Q: Which surface of the target, a V-type proton ATPase subunit, does this 68-residue minibinder cover?

Target: MKGHMFNIDNGYLEGLCRGFKNGILKQTDYLNLVQCETLEDLKLHLQSTDYGNFLANVPSPMQTSVIDDKLREKMVTEFQHMRNHSVGELATFLDFITYSYMIDNIILLITGTLHQRPIAELFCQRIGGETEEVMCELLAFEADRRAFIITINSFGTELTKDEREKLYPTCGKLYPDGLKALARADDYDQVRSVAEYYSDYKMCFEGAGTNPGEKTLEDKFFEHEVKLNVNGFMQQFHFGIFYSFLKLKEQECRNIIWIAECVAQKHRAKIDNYIPIF

Starting binder: NREERRRVIELLEELLEALADPDATDEEINRKSRELGKAAYRYFVSEGERVYFFDDGNGPPMLFYLRN

Predicted starting complex, target first:
Amino acid sequence: MKGHMFNIDNGYLEGLCRGFKNGILKQTDYLNLVQCETLEDLKLHLQSTDYGNFLANVPSPMQTSVIDDKLREKMVTEFQHMRNHSVGELATFLDFITYSYMIDNIILLITGTLHQRPIAELFCQRIGGETEEVMCELLAFEADRRAFIITINSFGTELTKDEREKLYPTCGKLYPDGLKALARADDYDQVRSVAEYYSDYKMCFEGAGTNPGEKTLEDKFFEHEVKLNVNGFMQQFHFGIFYSFLKLKEQECRNIIWIAECVAQKHRAKIDNYIPIF
Amino acid sequence: NREERRRVIELLEELLEALADPDATDEEINRKSRELGKAAYRYFVSEGERVYFFDDGNGPPMLFYLRN
Repeated sequence: MKGHMFNIDNGYLEGLCRGFKNGILKQTDYLNLVQCETLEDLKLHLQSTDYGNFLANVPSPMQTSVIDDKLREKMVTEFQHMRNHSVGELATFLDFITYSYMIDNIILLITGTLHQRPIAELFCQRIGGETEEVMCELLAFEADRRAFIITINSFGTELTKDEREKLYPTCGKLYPDGLKALARADDYDQVRSVAEYYSDYKMCFEGAGTNPGEKTLEDKFFEHEVKLNVNGFMQQFHFGIFYSFLKLKEQECRNIIWIAECVAQKHRAKIDNYIPIF
Repeated sequence: NREERRRVIELLEELLEALADPDATDEEINRKSRELGKAAYRYFVSEGERVYFFDDGNGPPMLFYLRN
């Protein structure tokens, strides 16, 4: 049975990961953070959370870039703790998502695009079962989001439709027919028309606006990503919970940095635009 | 510079090849990932990019792009 793929050591790490879930900031935490008037206020509120004294050695006045560095350090520490206590196929899985993460970041920074099939997907297919089901859904969304962003960002550039198509991931729900239609799109409205054939993407585009104060399409994609990864924690006995934890912590970091930037720049009109997780 | 960029691309291709090779050992893959991560970190910092890099020598390094 699929649940029997977990041995006692993996059960301990799943319990530890679910304990980290309890440390993920809740809506009440965000309500407190958005009330902060200074970054020192924000530091003080985070001290009452699992972040604790993570900013203790940051000299005043604090810069948001330094807060971002410390948030990443905390996330890496939590992930490394899980990796250092993992064995067997779980350790291999965590290593593969680490390789994939590094490779994707390097490709993005060098080319401005992501065009490689996720290596973690191949390993998830080998594991099978619930891990494969959960990971395939998460990775398919990531691939499709990238294809939408590549297309939208290509408008008004020298990138031809043929060149654009070559940059798409060759996977996801859009593959192959949705990607062919997307490659031929001339403007945002045509991209929206492609998305209308996919109910989850249709809802993202319908909820997105261009007026000040409205959520952007990127915000709607992050909301959907959060929904998928939160759903991963609702299922038991799959390795995907560790990937979902990492993705949710990334969103938490984005939320805290968004609020911190709004506080630092005194631009509070959109301070509530963070993406709630739980 | 262009030499550092080319070196990053070369190391990236080497790591991708090793990941696809069923005979590659975990130690070989980790070594290549470390070489790539260090070269990439050096290149991106020299280009003014903000990246977070972690390598304690025990497992694969981690590299994250940071917003400015």

A: A largely helical one. The binder's two helices cover a hydrophobic stretch from target Phe96 to Ile110, while its two strands reach the more polar helix spanning target Ser65 to Gln80. Every structure and outcome here is a computed prediction, not a laboratory measurement.

Q: Could p.Phe64Leu+p.Arg67Pro tighten the binder's hold?

A: No, the predicted hold stays similar, so the starting design remains the current lead. On the second strand, Leu64 keeps target Tyr101 but loses Met75 and Val76, suggesting the full ring is dispensable. Neither loop residue at 67 makes steady contact.

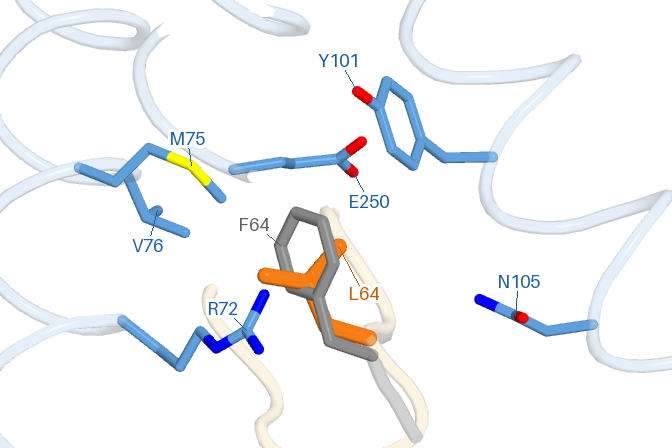
p.Phe64Leu near target Met75, Val76 and Tyr101, with the old side chain gray, the new orange and target residues blue. In every panel, a dashed line is a polar contact in that particular model; the text counts only contacts that most of the models share.

Q: Is p.Ala20Glu+p.Asn58Gln likely to harm binding?

A: No, a large benefit is predicted, and this mutant becomes the current lead. Ala20, on the first helix, had no steady partner; Glu20 forms a salt bridge with target Arg117 and touches Ile119. That helix also gains target Thr113 and Leu114. Loop position 58 makes no lasting contact either way, so glutamate is the likelier cause, though it is not isolated.

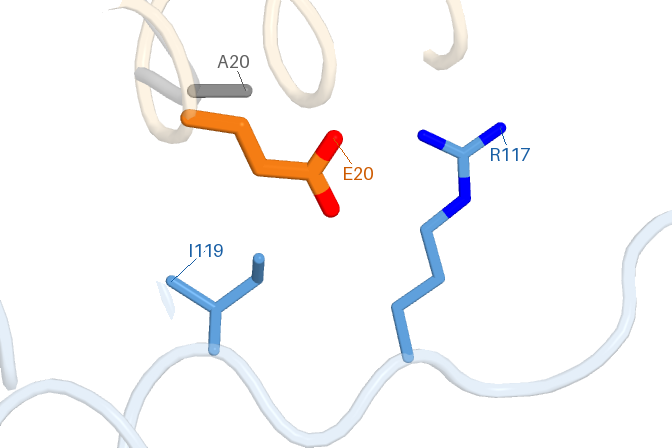
p.Ala20Glu beside target Arg117 and Ile119.

Q: Does p.Ile29Arg+p.Met62Phe make a better or worse binder?

A: A better one, by prediction, and both substitutions carry forward. On the second helix, Arg29 adds target Phe96 to isoleucine's Tyr99 contact; arginine's long side chain can lie along aromatic rings. On the second strand, Phe62 keeps methionine's partners, target Val76 and Phe79, and adds Gln80, Thr98, Tyr101 and Leu246, apparently filling a pocket more completely. Either could contribute.

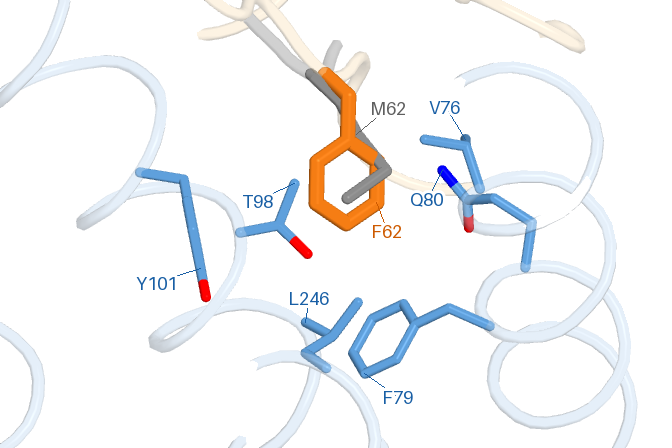
p.Met62Phe among target Val76, Phe79, Gln80, Thr98, Tyr101 and Leu246.

Q: Could p.Leu19Val+p.Phe54Gln give a tighter hold?

A: Yes, a tighter hold is predicted, making this the current lead. Val19, on the first helix, retains target Phe96, Tyr99 and Ile119. On the first strand, Phe54 simply rested against target Val76 and Gln80; Gln54 keeps Val76 and hydrogen-bonds to Thr77 and Gln80. An amide plausibly suits this polar edge, though valine may help too.

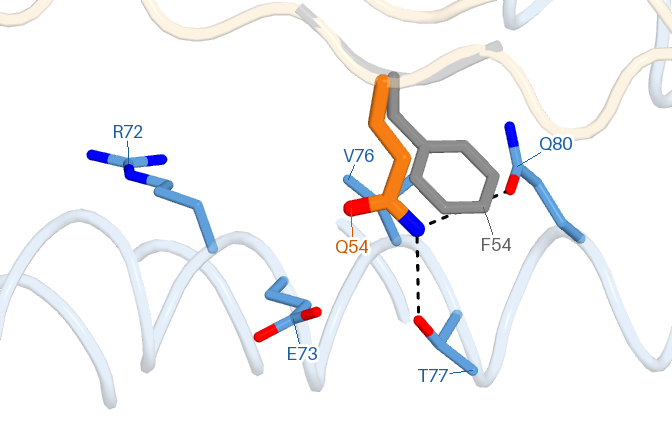
p.Phe54Gln beside target Val76, Thr77 and Gln80.

Q: Would p.Arg29Ile+p.Phe62Met be harmful?

A: Yes, harm is predicted, so the current lead stays. Ile29 loses target Phe96, and Met62 retreats to Val76 and Phate79 alone. This reversal supports the earlier pair without separating its members.

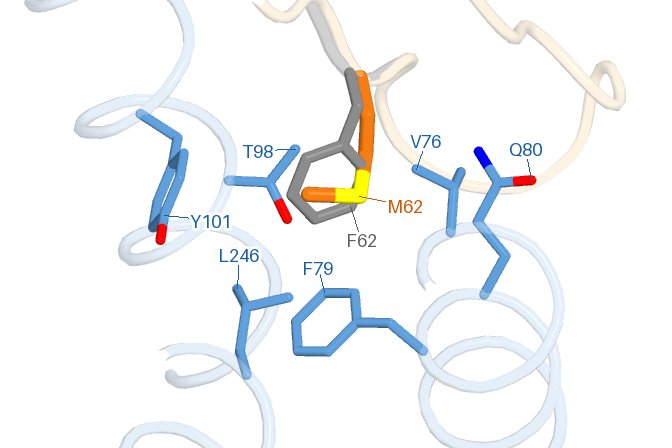
p.Phe62Met among target Val76, Phe79, Thr98 and Tyr101.

Q: Is the binder better or worse with p.Asn30Leu+p.Asp56Leu?

A: Worse in the prediction, so neither is kept. On the second helix, Leu30 replaces asparagine's hydrogen bond to target Tyr99 with one from its backbone. In the loop between the strands, Leu56 loses aspartate's hydrogen bond to target Asn84 and only grazes Gln80. A hydrophobic side chain probably fits those polar neighbors poorly.

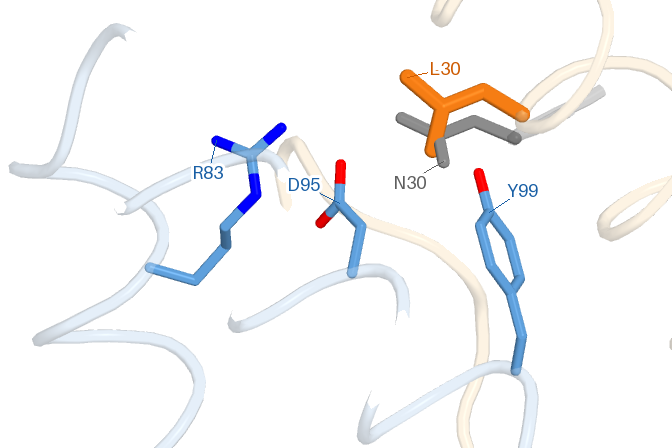
p.Asn30Leu near target Arg83, Asp95 and Tyr99.

Q: Might p.Pro60Leu+p.Arg67Tyr strengthen the hold?

A: No, a much looser hold is predicted, and the mutant is dropped. Leu60 keeps proline's partners, target Asp95, Thr98 and Tyr99, and adds a backbone hydrogen bond to Gln80. Tyr67 brushes target Arg72, where arginine had no steady contact. These contacts hardly explain the decline; proline's rigidity may shape the loop.

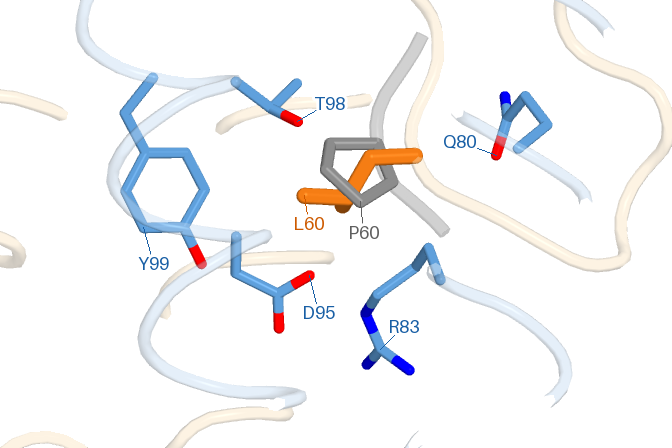
p.Pro60Leu near target Gln80, Asp95, Thr98 and Tyr99.

Q: Is p.Asn30Ile+p.Phe62Met likely to hurt binding?

A: No, it is predicted to be neutral, and the current lead stands. Ile30 bonds to target Tyr99 through its backbone, while Met62 again reaches only Val76 and Phe79. The ring at 62 therefore looks nonessential here. Losing Arg29 may have mattered in the earlier reversal, unless Ile30 compensates in this mutant.

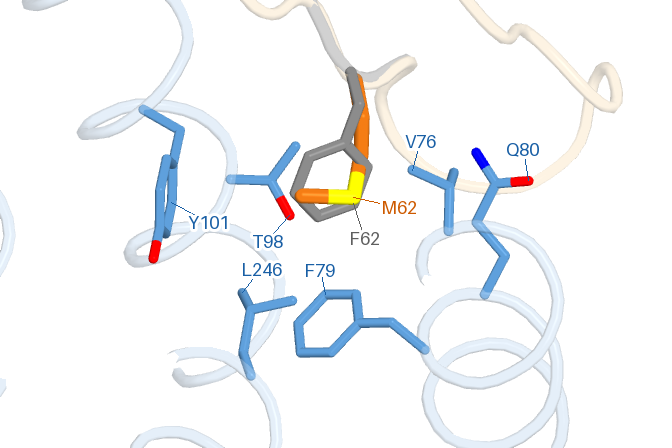
p.Phe62Met near target Val76, Phe79, Gln80 and Leu246.

Q: Do we get a better or worse binder from p.Leu15Glu+p.Phe62Leu?

A: A worse one is predicted, so both are discarded. Glu15, on the first helix, still meets target Ile103, but puts a charge against a hydrophobic side chain. Leu62 loses target Tyr101 and Leu246. Since methionine can be tolerated with less reach, I suspect the glutamate, although leucine's branched shape could also matter.

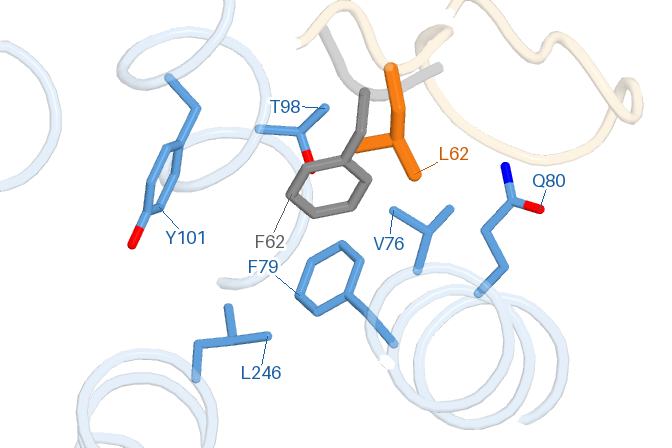
p.Phe62Leu among target Val76, Phe79, Thr98, Tyr101 and Leu246.

Q: Could p.Arg29Leu+p.Pro61Thr make the binder grip more tightly?

A: No, the modelled grip is far looser, and neither is adopted. The binder shifts: position 29 leaves target Phe96 and Tyr99 for Phe123 and Arg126, and binder Val19 loses Phe96 and Tyr99 too. In the loop, Pro61 lay against target Met102, whereas Thr61 only skims it and Thr98. Either substitution could cause the displacement.

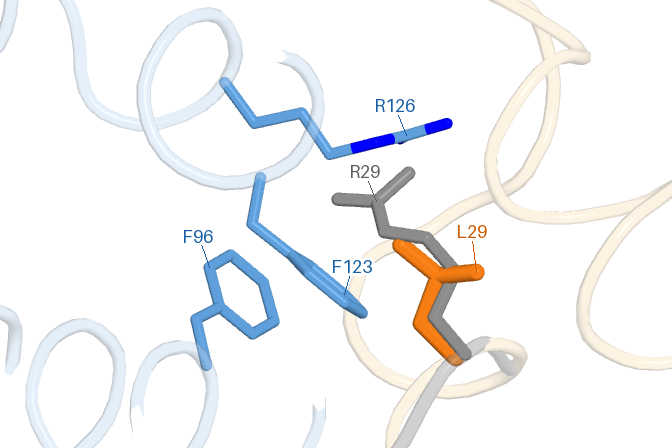
p.Arg29Leu with target Phe96, Phe123 and Arg126, the old binder laid onto the new pose.

Q: Should I expect harm from p.Asp26Val+p.Tyr52His?

A: No, the prediction is neutral, leaving the current lead unchanged. Val26, on the second helix, gives up aspartate's hydrogen bond to target Thr92. On the first strand, His52 preserves tyrosine's contacts with target Asp69, Arg72 and Glu73 and hydrogen-bonds to Asp69. Either polar ring seems to suit this charged patch.

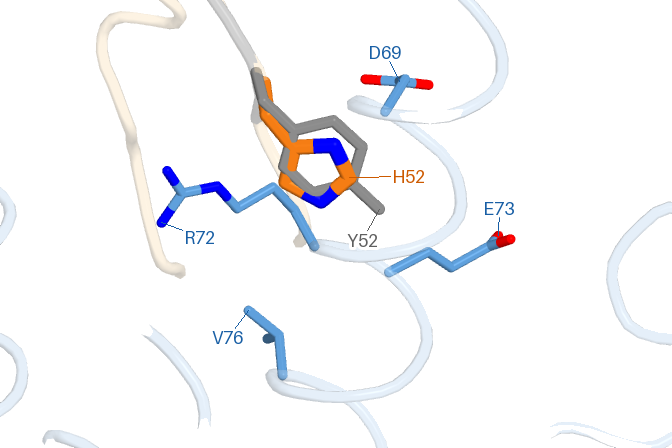
p.Tyr52His beside target Asp69, Arg72 and Glu73.

Q: Does p.Asp26Pro+p.Asn30Ile leave the binder better or worse?

A: Neither; it is computed to be comparable and is not retained. Pro26 loses the bond to target Thr92 and only brushes Tyr99, to which Ile30 bonds through its backbone. Both original side chains look expendable, pointing toward Asp56 in the earlier double-leucine mutant, although Leu30 need not behave like Ile30.

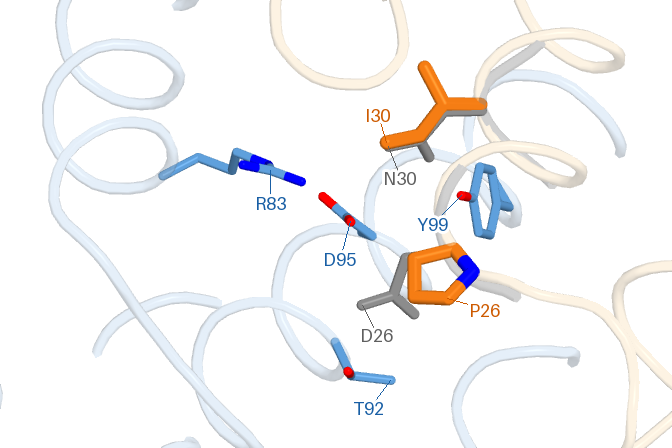
p.Asp26Pro+p.Asn30Ile near target Thr92, Asp95 and Tyr99.

Q: Could the hold tighten with p.Phe62Leu+p.Phe64Ser?

A: No, it is predicted to loosen greatly, so the current lead stays. Leu62 loses target Phe79, Tyr101 and Leu246, while Ser64 loses Met75 and Val76. Leucine at 64 was tolerated with the same losses, so serine's small size and polarity, or removing both rings together, may leave this hydrophobic surface underfilled.

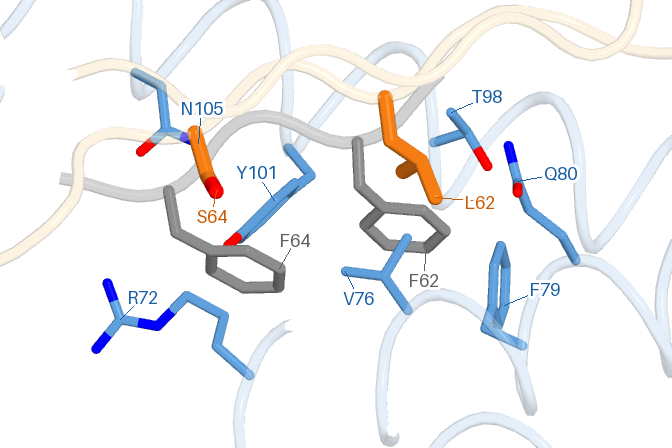
p.Phe62Leu+p.Phe64Ser near target Val76, Phe79 and Tyr101.

Q: Is p.Phe53Tyr+p.Pro61Ser likely to be detrimental?

A: Yes, it is predicted to be, and it is set aside. On the first strand, Phe53 only grazed target Met102, and Tyr53 has no steady partner. Ser61 retains just a faint touch on Met102 and Thr98. Comparable mutants also lost Pro61's Met102 contact, so added loop flexibility may matter more, with tyrosine's share unknown.

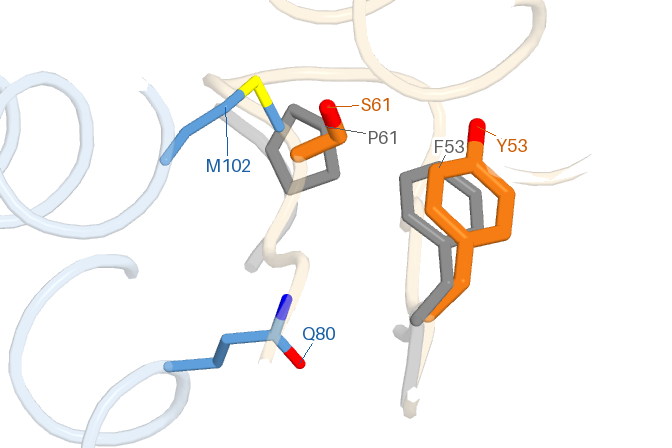
p.Phe53Tyr+p.Pro61Ser near target Gln80 and Met102.

Q: Is p.Gln58Ser+p.Pro61Leu a change for better or worse?

A: Far worse, by prediction, so it is not kept. Ser58 hydrogen-bonds to target Asn84, which glutamine merely touched, and Leu61 trades Met102 for Arg83 and Thr98. Every mutant replacing Pro61 fares worse, whether the replacement is polar or hydrophobic. That suggests a backbone role, though each carries another substitution.

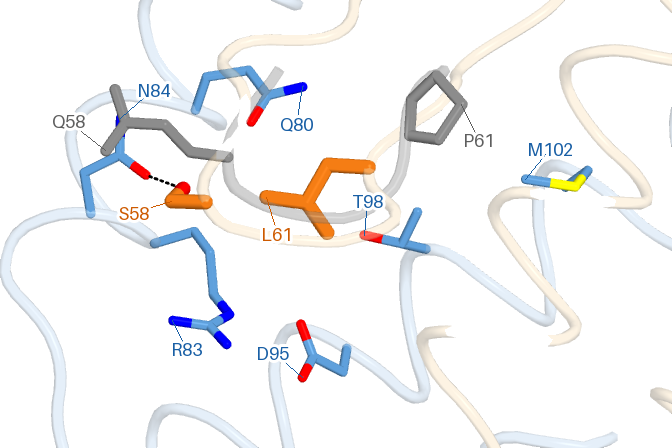
p.Gln58Ser+p.Pro61Leu near target Arg83, Asn84, Thr98 and Met102.

Q: Which design is best overall?

A: The one carrying p.Leu19Val+p.Ala20Glu+p.Ile29Arg+p.Phe54Gln+p.Asn58Gln+p.Met62Phe. It is predicted to bind far better than the start, with a confidently modelled interface.

Its sequence is: NREERRRVIELLEELLEAVEDPDATDEERNRKSRELGKAAYRYFVSEGERVYFQDDGQGPPFLFYLRN

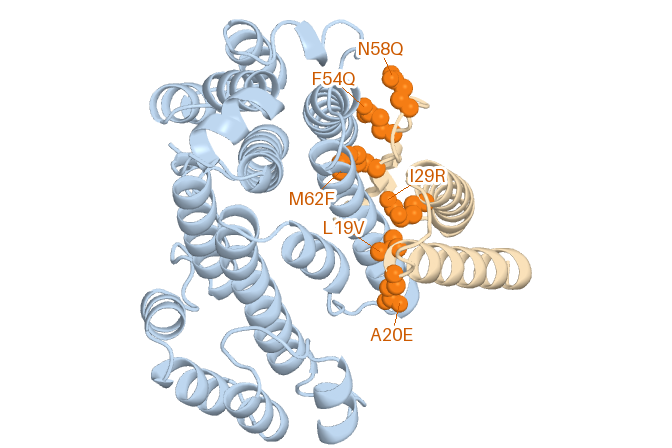
The whole final complex, with the target pale blue, the binder pale orange and side chains differing from the start as orange spheres.

Q: What does this target want from a binder?

A: The predictions favor hydrophobic helix faces: binder Leu12, Leu15 and Leu16 on target Ile103, Leu36 and Ala40 on Ile106, and Phe44 on Leu109 and Ile110. Binder Val19 and the long Arg29 cover target Phe96 and Tyr99. Binder positions 62 and 64 favor substantial hydrophobic side chains around target Val76, Phe79 and Tyr101, while the neighboring backbone hydrogen-bonds to target Asn105.

At the edges, they favor polar groups: binder Arg50 and a polar ring at 52 near target Asp69, Gln54 at Thr77 and Gln80, and Asp56 at Asn84. Binder Glu20 arrives with a large predicted gain, although its salt bridge is not a steady feature of the final model. Binder positions 26 and 30 appear tolerant.

Because the substitutions come in pairs, the cautions are inferences: avoid charge at binder position 15, leucine at 56, shrinking 62 and 64 together, and replacing Arg29, Pro60 or Pro61.